The surface we are looking at belongs to a metallopeptidase family protein from Actinomycetes. It takes in the face of a helix, where charged residues mix with nonpolar ones, the edge of a neighbouring strand, and part of the chain's tail. Our binder is a nanobody, and both chains are numbered sequentially, with no antibody scheme.

The target: MRPPLPPIDTRVERFDIAVGAAAEFLRSAWAELREVSFEIGIMPPAATDGIPRWTVLREEKRIILYRIPIERLGHPHHDDDLHRRMMIEGAVFRAAAEYLDRDPWDLGPERFRYF

The starting nanobody: EVQLVESGGGVVQPGGSLRLSCAASGFTISDHNLYWYRQAAGIERELIAAISRSGVTEYVDSVKGRFTISRDNSENTMYLQMNSLRAEDTGLYYCARAGLEPREGLLTLKIQFSWGQGTLVTVSS

Structure prediction before any mutation:
């Protein structure tokens, strides 16, 4: 009756797409980010001060986005694909802003999302 | 060696249609997330559509309902069907592959894009 194959986890794939697209936009738009490695992790290392959604490692030129914390925090207010995509992209912009020591608004999120 | 080669660009009148192709070599397209970007003169590349490994599609609002991304795994080729073209769709169209590469000794995956050279689409009266 139902197919026996397990469904593919599209949330993981959509997460990866959204992070990749936002990261590449930021790398192309900001010279300081062109050498930065944007990375995806599942969960941050254990922390006593809460669970971060990302880590900025300036000395290593790395920005790591954490899938579980980002997705978990995106559910309280809205549960649709557009809102979820916007929450993921917002996390990437905030992480990049932390790397650059700038306000996330100044990175031009409206130029990335033409809506 | 990873290569992406776009084709199918050209000159078309507003309201017309074009189908772009992105022929891939050096990797299997069904193993990666794939993207179409466009670049108008004087501005940065913008994402327009994506297709995931499992075939989930995403579009920016400005092209929803007009553009359709697809792929043919047997030909190792991705496509972009563009209908109801407008002057603002003019630009250089690139396909891209997002690779996720393990970092040595780490539990993270590095995002690595590979790009084609682009194919020009001109929409003019």
């Amino acid at each position: 009756m139902r197919p026996p194959l397990p469904p593919i986890d599209t949330r993981v794939e959509r997460f990866d797409i959204a992070v990749g697209a936002a990261a590449e936009f930021l790398r192309s738009a900001w010279a300081e980010l062109r050498e930065v490695s944007f990375e995806i992790g599942i969960m941050p290392p254990a922390a006593t001060d809460g669970i971060p959604r990302w880590t900025v490692l300036r000395e290593e030129k790395r920005i790591i986005l954490y899938r579980i914390p980002i997705e978990r925090l995106g559910h309280p207010h809205h549960d649709d694909d557009l809102h979820r995509r916007m929450m993921i992209e917002g996390a990437v912009f905030r992480a990049a802003a932390e790397y650059l020591d700038r306000d996330p608004w100044d990175l031009g999120p409206e130029r990335f999302r033409y809506f | 060696e990873v290569q992406l080669v776009e084709s199918g660009g050209g000159v078309v009148q507003p309201g017309g249609s074009l189908r772009l192709s992105c022929a891939a070599s050096g990797f299997t397209i069904s193993d990666h997330n794939l993207y179409w970007y466009r670049q108008a003169a004087g501005i940065e590349r913008e994402l327009i559509a994506a297709i995931s490994r499992s075939g989930v599609t995403e579009y920016v609002d400005s092209v929803k309902g007009r553009f359709t991304i697809s792929r043919d795994n047997s030909e190792n080729t991705m496509y972009l069907q563009m209908n109801s073209l407008r002057a603002e769709d003019t630009g250089l169209y690139y396909c891209a592959r997002a690779g996720l590469e393990p970092r040595e000794g780490l539990l993270t995956l590095k995002i690595q894009f590979s790009w084609g050279q682009g194919t020009l689409v001109t929409v003019s009266s």

Every structure and binding outcome here is computed, and none has been measured. Each design makes one replacement in the baseline, our best sequence so far.

Begin with binder I111 in CDR3, which rests against target V19, G20, F38 and I40 and pairs its backbone with F38. Could you say whether I111L is a favourable change?

Result: No, it is predicted to be unfavourable. The complex cannot be modelled with confidence, so we have no new contacts to read. Leucine matches isoleucine in size, which suggests that branching matters here.

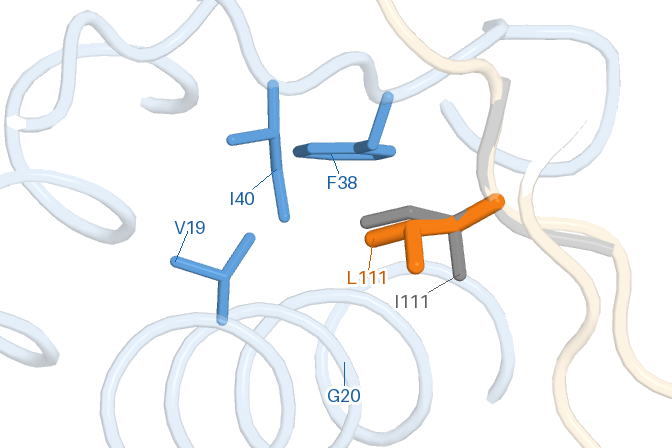
I111L beside target V19, G20, F38 and I40, with the old side chain gray, the new one orange and the target's residues blue. Only one of the repeated predictions is pictured each time, with dashes for its possible hydrogen bonds; the text goes by what most predictions agree on, which may be fewer bonds.

Binder F113, also in CDR3, lies over G20 and E24 of the target helix. With F113I, is binding tightened or loosened?

Result: Greatly loosened, by the look of the prediction, and no reliable binding arrangement emerges. Glycine leaves an open patch on a helix, which a flat ring may cover better than a branched side chain can.

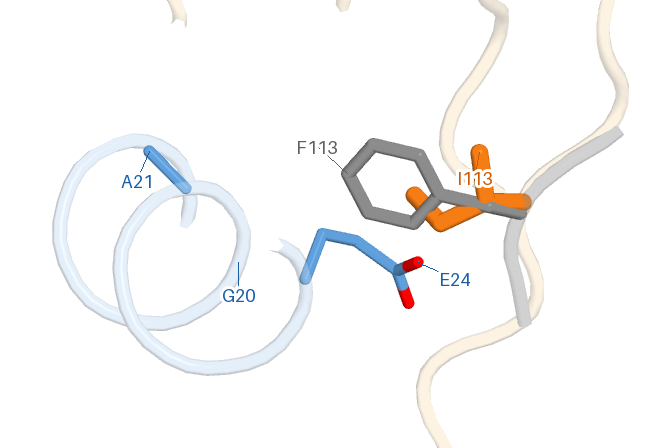
F113I with target G20, A21 and E24.

Binder L106 in CDR3 only grazes target R62. What verdict would you give L106E?

Result: Favourable; predicted binding goes up sharply, and this becomes the baseline. The glutamate forms a salt bridge with target R62, and binder K110 now meets target E39. The new charge pair seems to outweigh the cost of sitting near the target's acidic E39 and E60.

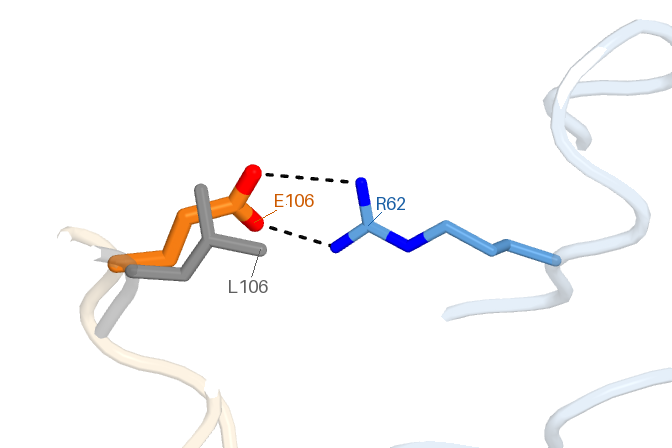
L106E with target R62.

Binder L109 in CDR3 makes a backbone-to-backbone hydrogen bond with I40 of the target strand. Should we expect L109F to boost binding?

Result: Yes, a boost is predicted, and we carry F109 forward. The backbone bond persists and no new contact accounts for the gain. Perhaps the ring suits the target's proline-rich stretch nearby.

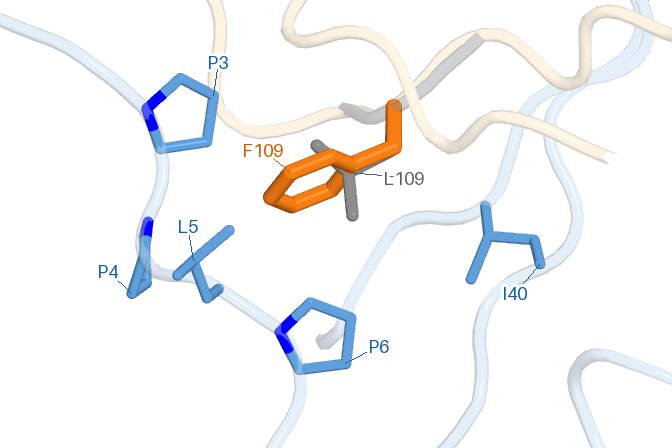
L109F with target P3, P4, L5, P6 and I40.

In CDR1, binder Y35 leans on target I17. Does Y35R make the nanobody stickier?

Result: No, far less sticky in the prediction. The arginine hydrogen-bonds to the backbone of target I17 and touches I17 and G20, while binder Y37 reaches target E24. Added contacts do not explain a loss, though partly burying a charge might.

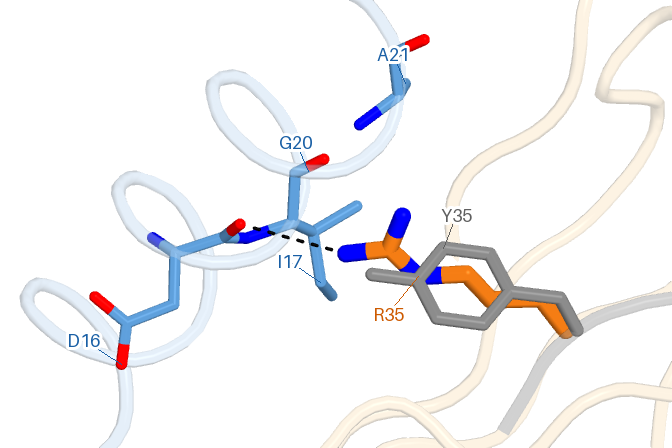
Y35R with target D16, I17, G20 and A21.

Stay with binder Y35 and its partner, target I17. Does the Y35W design hold on as well as the baseline?

Result: No, it is predicted to hold on much less well. Tryptophan spreads across target I17, G20 and A21, and binder Y37 again meets target E24. Both arginine and tryptophan may demand more room than this spot comfortably offers.

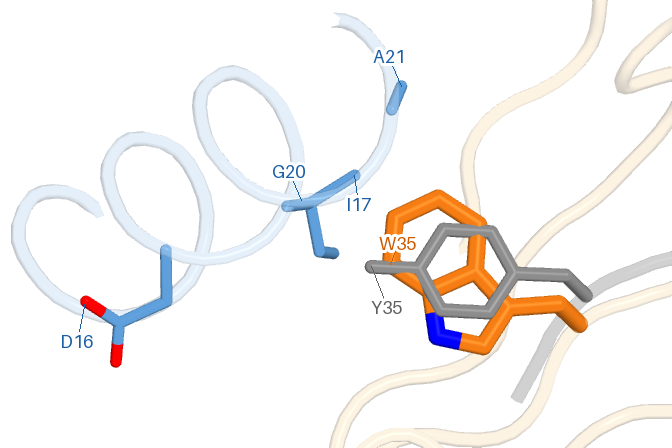
Y35W with target D16, I17, G20 and A21.

In the baseline, binder R53 of CDR2 just brushes target E13. Would you call R53H favourable?

Result: No, the prediction is unfavourable. Histidine sits against target E13 and hydrogen-bonds to it, but the backbone of binder S54 loses its own bond to that glutamate. This may be a poor trade.

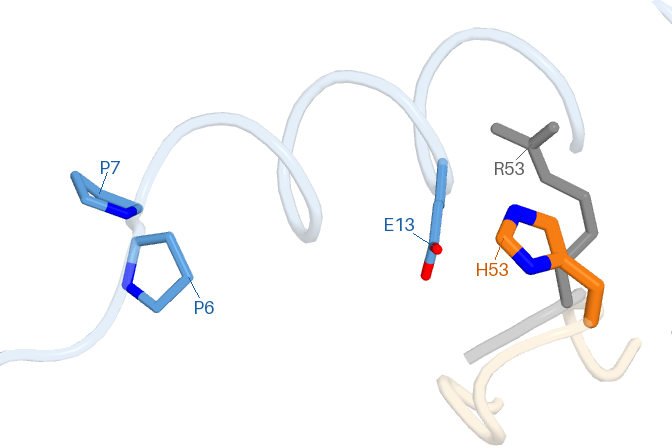
R53H with target P6, P7 and E13.

Binder T108 in CDR3 hydrogen-bonds to target E39 and touches target I64. Does T108S tighten the grip or loosen it?

Result: Loosened, as modelled. Serine keeps the hydrogen bond but loses the contact with I64, so threonine's methyl group probably supplies useful nonpolar packing.

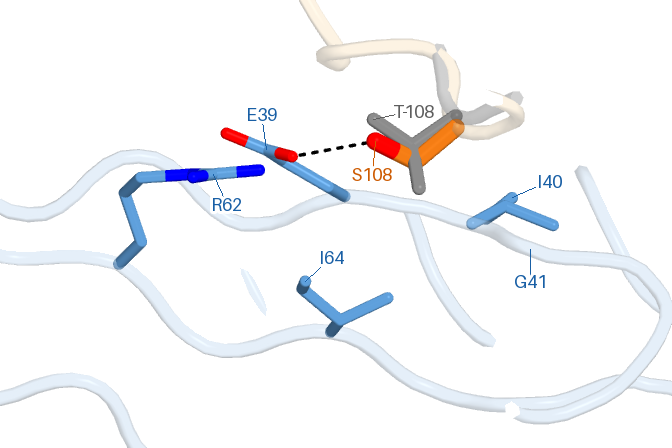
T108S with target E39, I40, G41, R62 and I64.

Binder K110 in CDR3 lies against target E39. What is your verdict on K110P?

Result: Neutral; predicted binding is flat, and we keep lysine. Proline still touches target E39, while binder R103 loses its packing there and binder V60 meets target Y114. The lysine's charge appears dispensable.

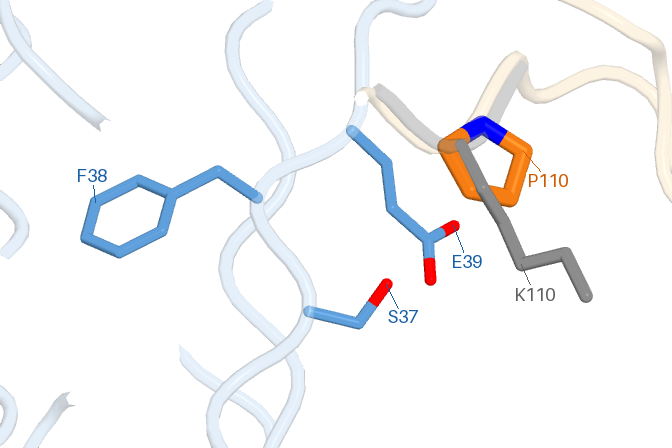
K110P with target S37, F38 and E39.

Return to binder F109, whose backbone pairs with target I40. Should we expect a boost from F109I?

Result: No, expect a steep decline. The backbone bond survives, but binder I111 loses its packing against target F38. Unlike leucine and phenylalanine, isoleucine branches right beside the backbone, which may disturb the seating of this stretch.

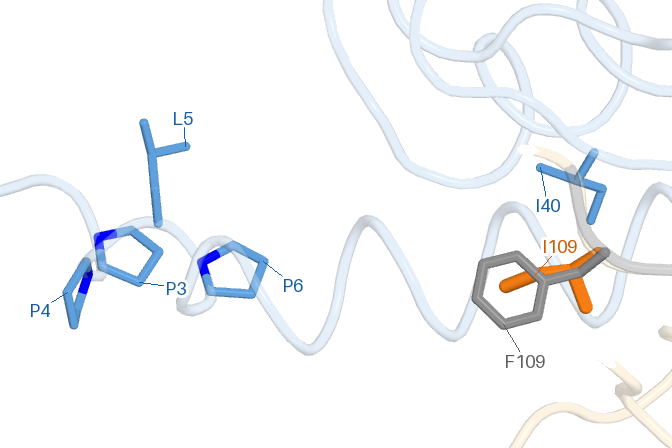
F109I with target P3, P4, L5, P6 and I40.

Binder Y59 in CDR2 makes only glancing contact with target F115. Does Y59P give us a stickier binder?

Result: No, it is predicted to be about equally sticky, so tyrosine stays. Proline makes no lasting target contact, and binder E58 loses its salt bridge to target R85, apparently at little cost.

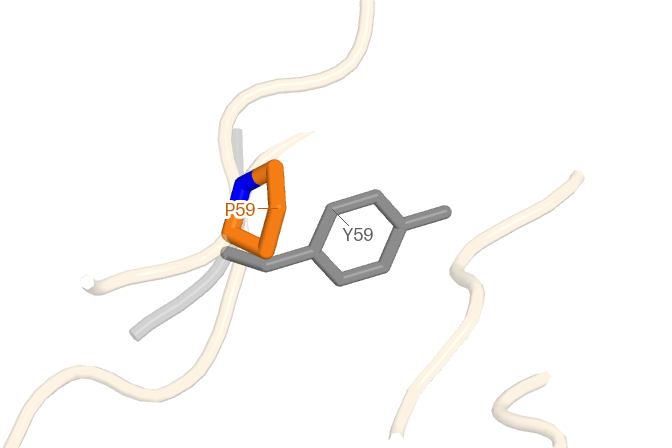
Y59P, with no target residue near enough to be drawn.

Binder R103 in CDR3 touches target E39 and R62, forming a salt bridge with the first and sharing the charge of the second. Does R103Y hold the target as well as before?

Result: No, its predicted hold is much weaker. Tyrosine touches both residues without the salt bridge, and binder E106 no longer sits close to target E39. This design alone cannot separate the effect of losing a charge from that of adding a rigid ring.

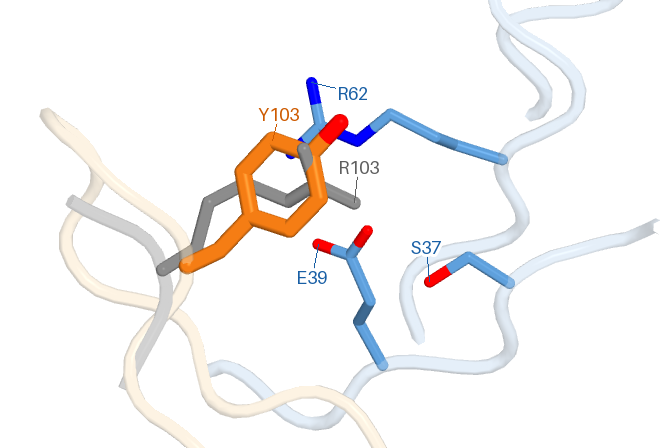
R103Y with target S37, E39 and R62.

Binder A98 in CDR3 has no consistent contact with the target. Could you say whether A98M is favourable?

Result: Yes, it is predicted to be favourable, and M98 joins the baseline. Methionine reaches target D16 and G20, and binder Y35 gains a hydrogen bond to the backbone of target I17. The longer, flexible side chain probably fills space that alanine leaves empty.

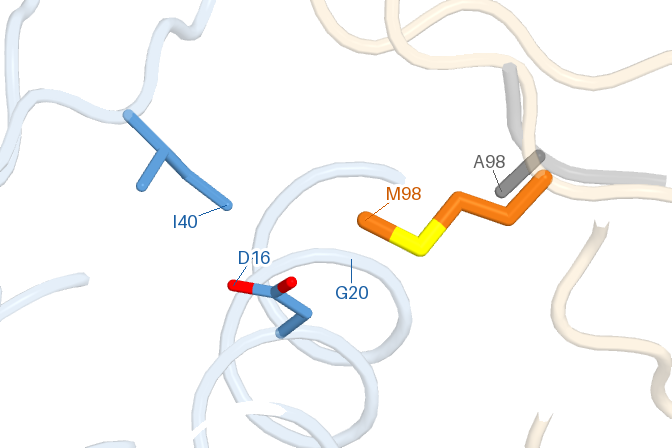
A98M with target D16, G20 and I40.

Binder N33 in CDR1 rests on target I17. With N33D, is binding tighter or looser?

Result: Seemingly neither in the prediction, so asparagine stays. Aspartate keeps that contact but brings a like charge near target D16. Binder R53 gains a salt bridge to D16 and touches target E13, binder L100 meets D16, and binder M98 loses target G20. These shifts may cancel out.

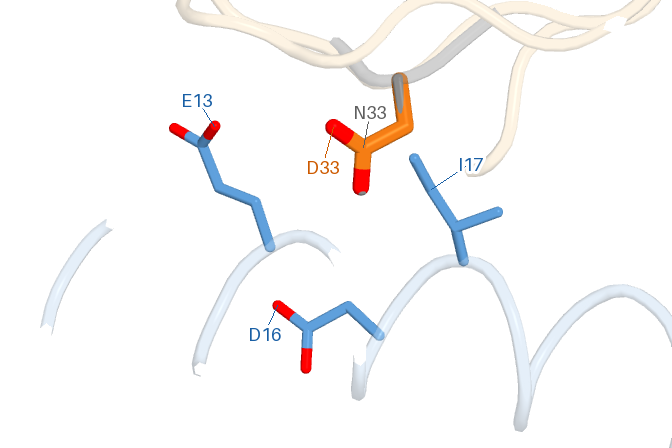
N33D with target E13, D16 and I17.

Binder I111 now nestles against target G20, F38 and I40, its backbone still paired with F38. How would you judge I111W?

Result: Unfavourable; predicted binding falls sharply, and the binder cannot be placed with confidence. Taken with the leucine design, this suggests a site selective for both size and shape.

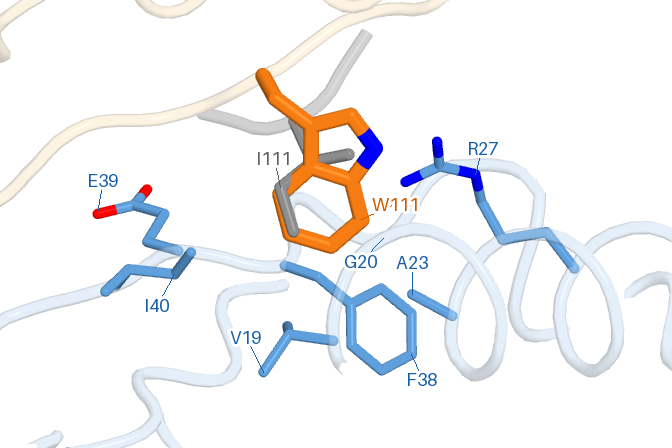
I111W with target V19, G20, A23, R27, F38 and I40.

Consider binder R103 again, salt-bridged to target E39 and lying beside target R62. Would you expect R103I to boost binding?

Result: No, expect essentially no change, and we keep arginine. Isoleucine touches target E39, binder E106 and K110 draw away from that residue, and binder T108 meets target I40. The salt bridge seems dispensable in this baseline, so tyrosine's trouble more likely lies in its shape.

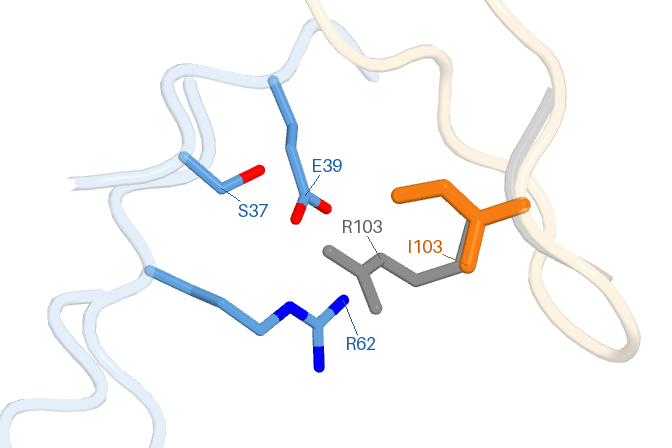
R103I with target S37, E39 and R62.

Binder Y35 now both touches target I17 and hydrogen-bonds to its backbone. Is the nanobody stickier with Y35S?

Result: No, about equally sticky as computed, and the baseline stands. Serine has no stable target contact, binder N33 loses target I17, and binder M98 loses target G20. Meanwhile, E44 of the binder's framework gains target F25, S28 and A29. A small residue may let the nanobody resettle in a way that bulky ones prevent.

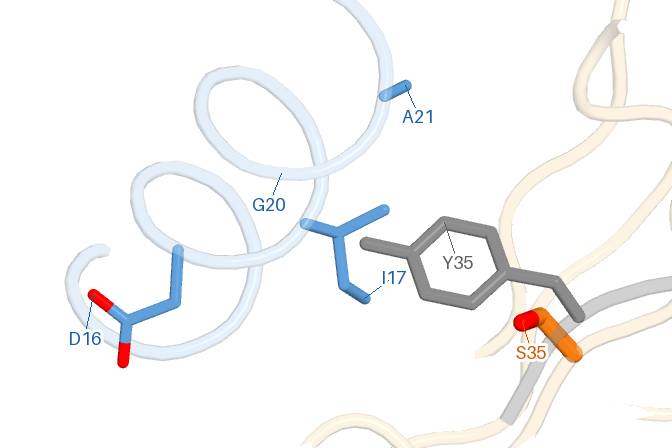
Y35S with target D16, I17, G20 and A21.

Binder L100 in CDR3 skims target D16 and I40. Does L100M hold on as well as the baseline?

Result: Yes, about as well in the prediction, and leucine stays. Methionine makes fuller contact with both residues, yet the closer packing brings no clear benefit.

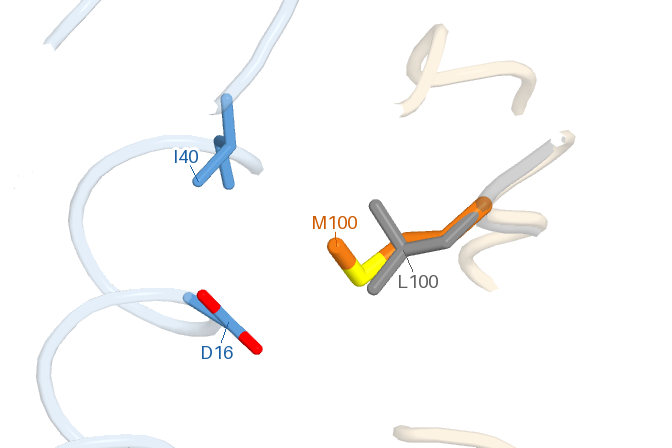
L100M with target D16 and I40.

Our best design therefore carries L106E, L109F and A98M. It is predicted to bind far better than the starting nanobody, and its interface is modelled with confidence.

Its sequence: EVQLVESGGGVVQPGGSLRLSCAASGFTISDHNLYWYRQAAGIERELIAAISRSGVTEYVDSVKGRFTISRDNSENTMYLQMNSLRAEDTGLYYCARMGLEPREGELTFKIQFSWGQGTLVTVSS

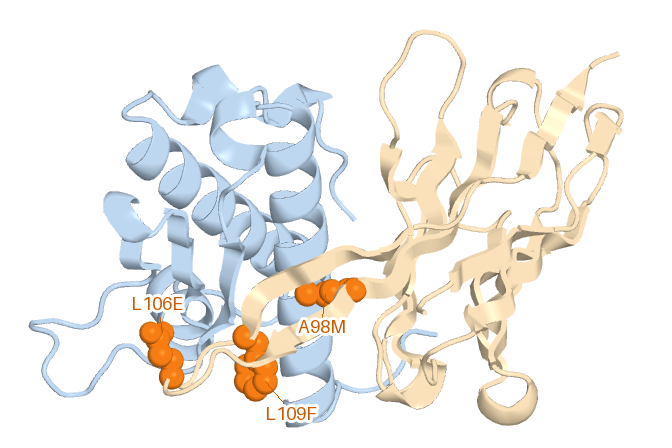
The whole final complex, with the target pale blue, the binder pale orange and the side chains of L106E, L109F and A98M as orange spheres.

So what does this target want from a binder? The predictions favour a CDR3 that pairs with the target strand through the backbones of binder F109 and I111. They prefer phenylalanine at binder position 109, isoleucine at 111 between helix and strand, and an aromatic ring at 113 over target G20. They also favour glutamate at binder position 106 facing target R62, threonine at 108 to reach both target E39 and I64, and methionine at 98 to reach the helix. In CDR2, the hydrogen bonds from binder S52 and S54 to target E13 look worth preserving.

The same predictions disfavour leucine or tryptophan at binder position 111, isoleucine at 109 or 113, arginine or tryptophan at 35, tyrosine at 103, histidine at 53 and serine at 108. Extra contacts alone are a poor guide on this surface, where the predicted gains seem to come from a well-placed charge and from side chains shaped for the space available.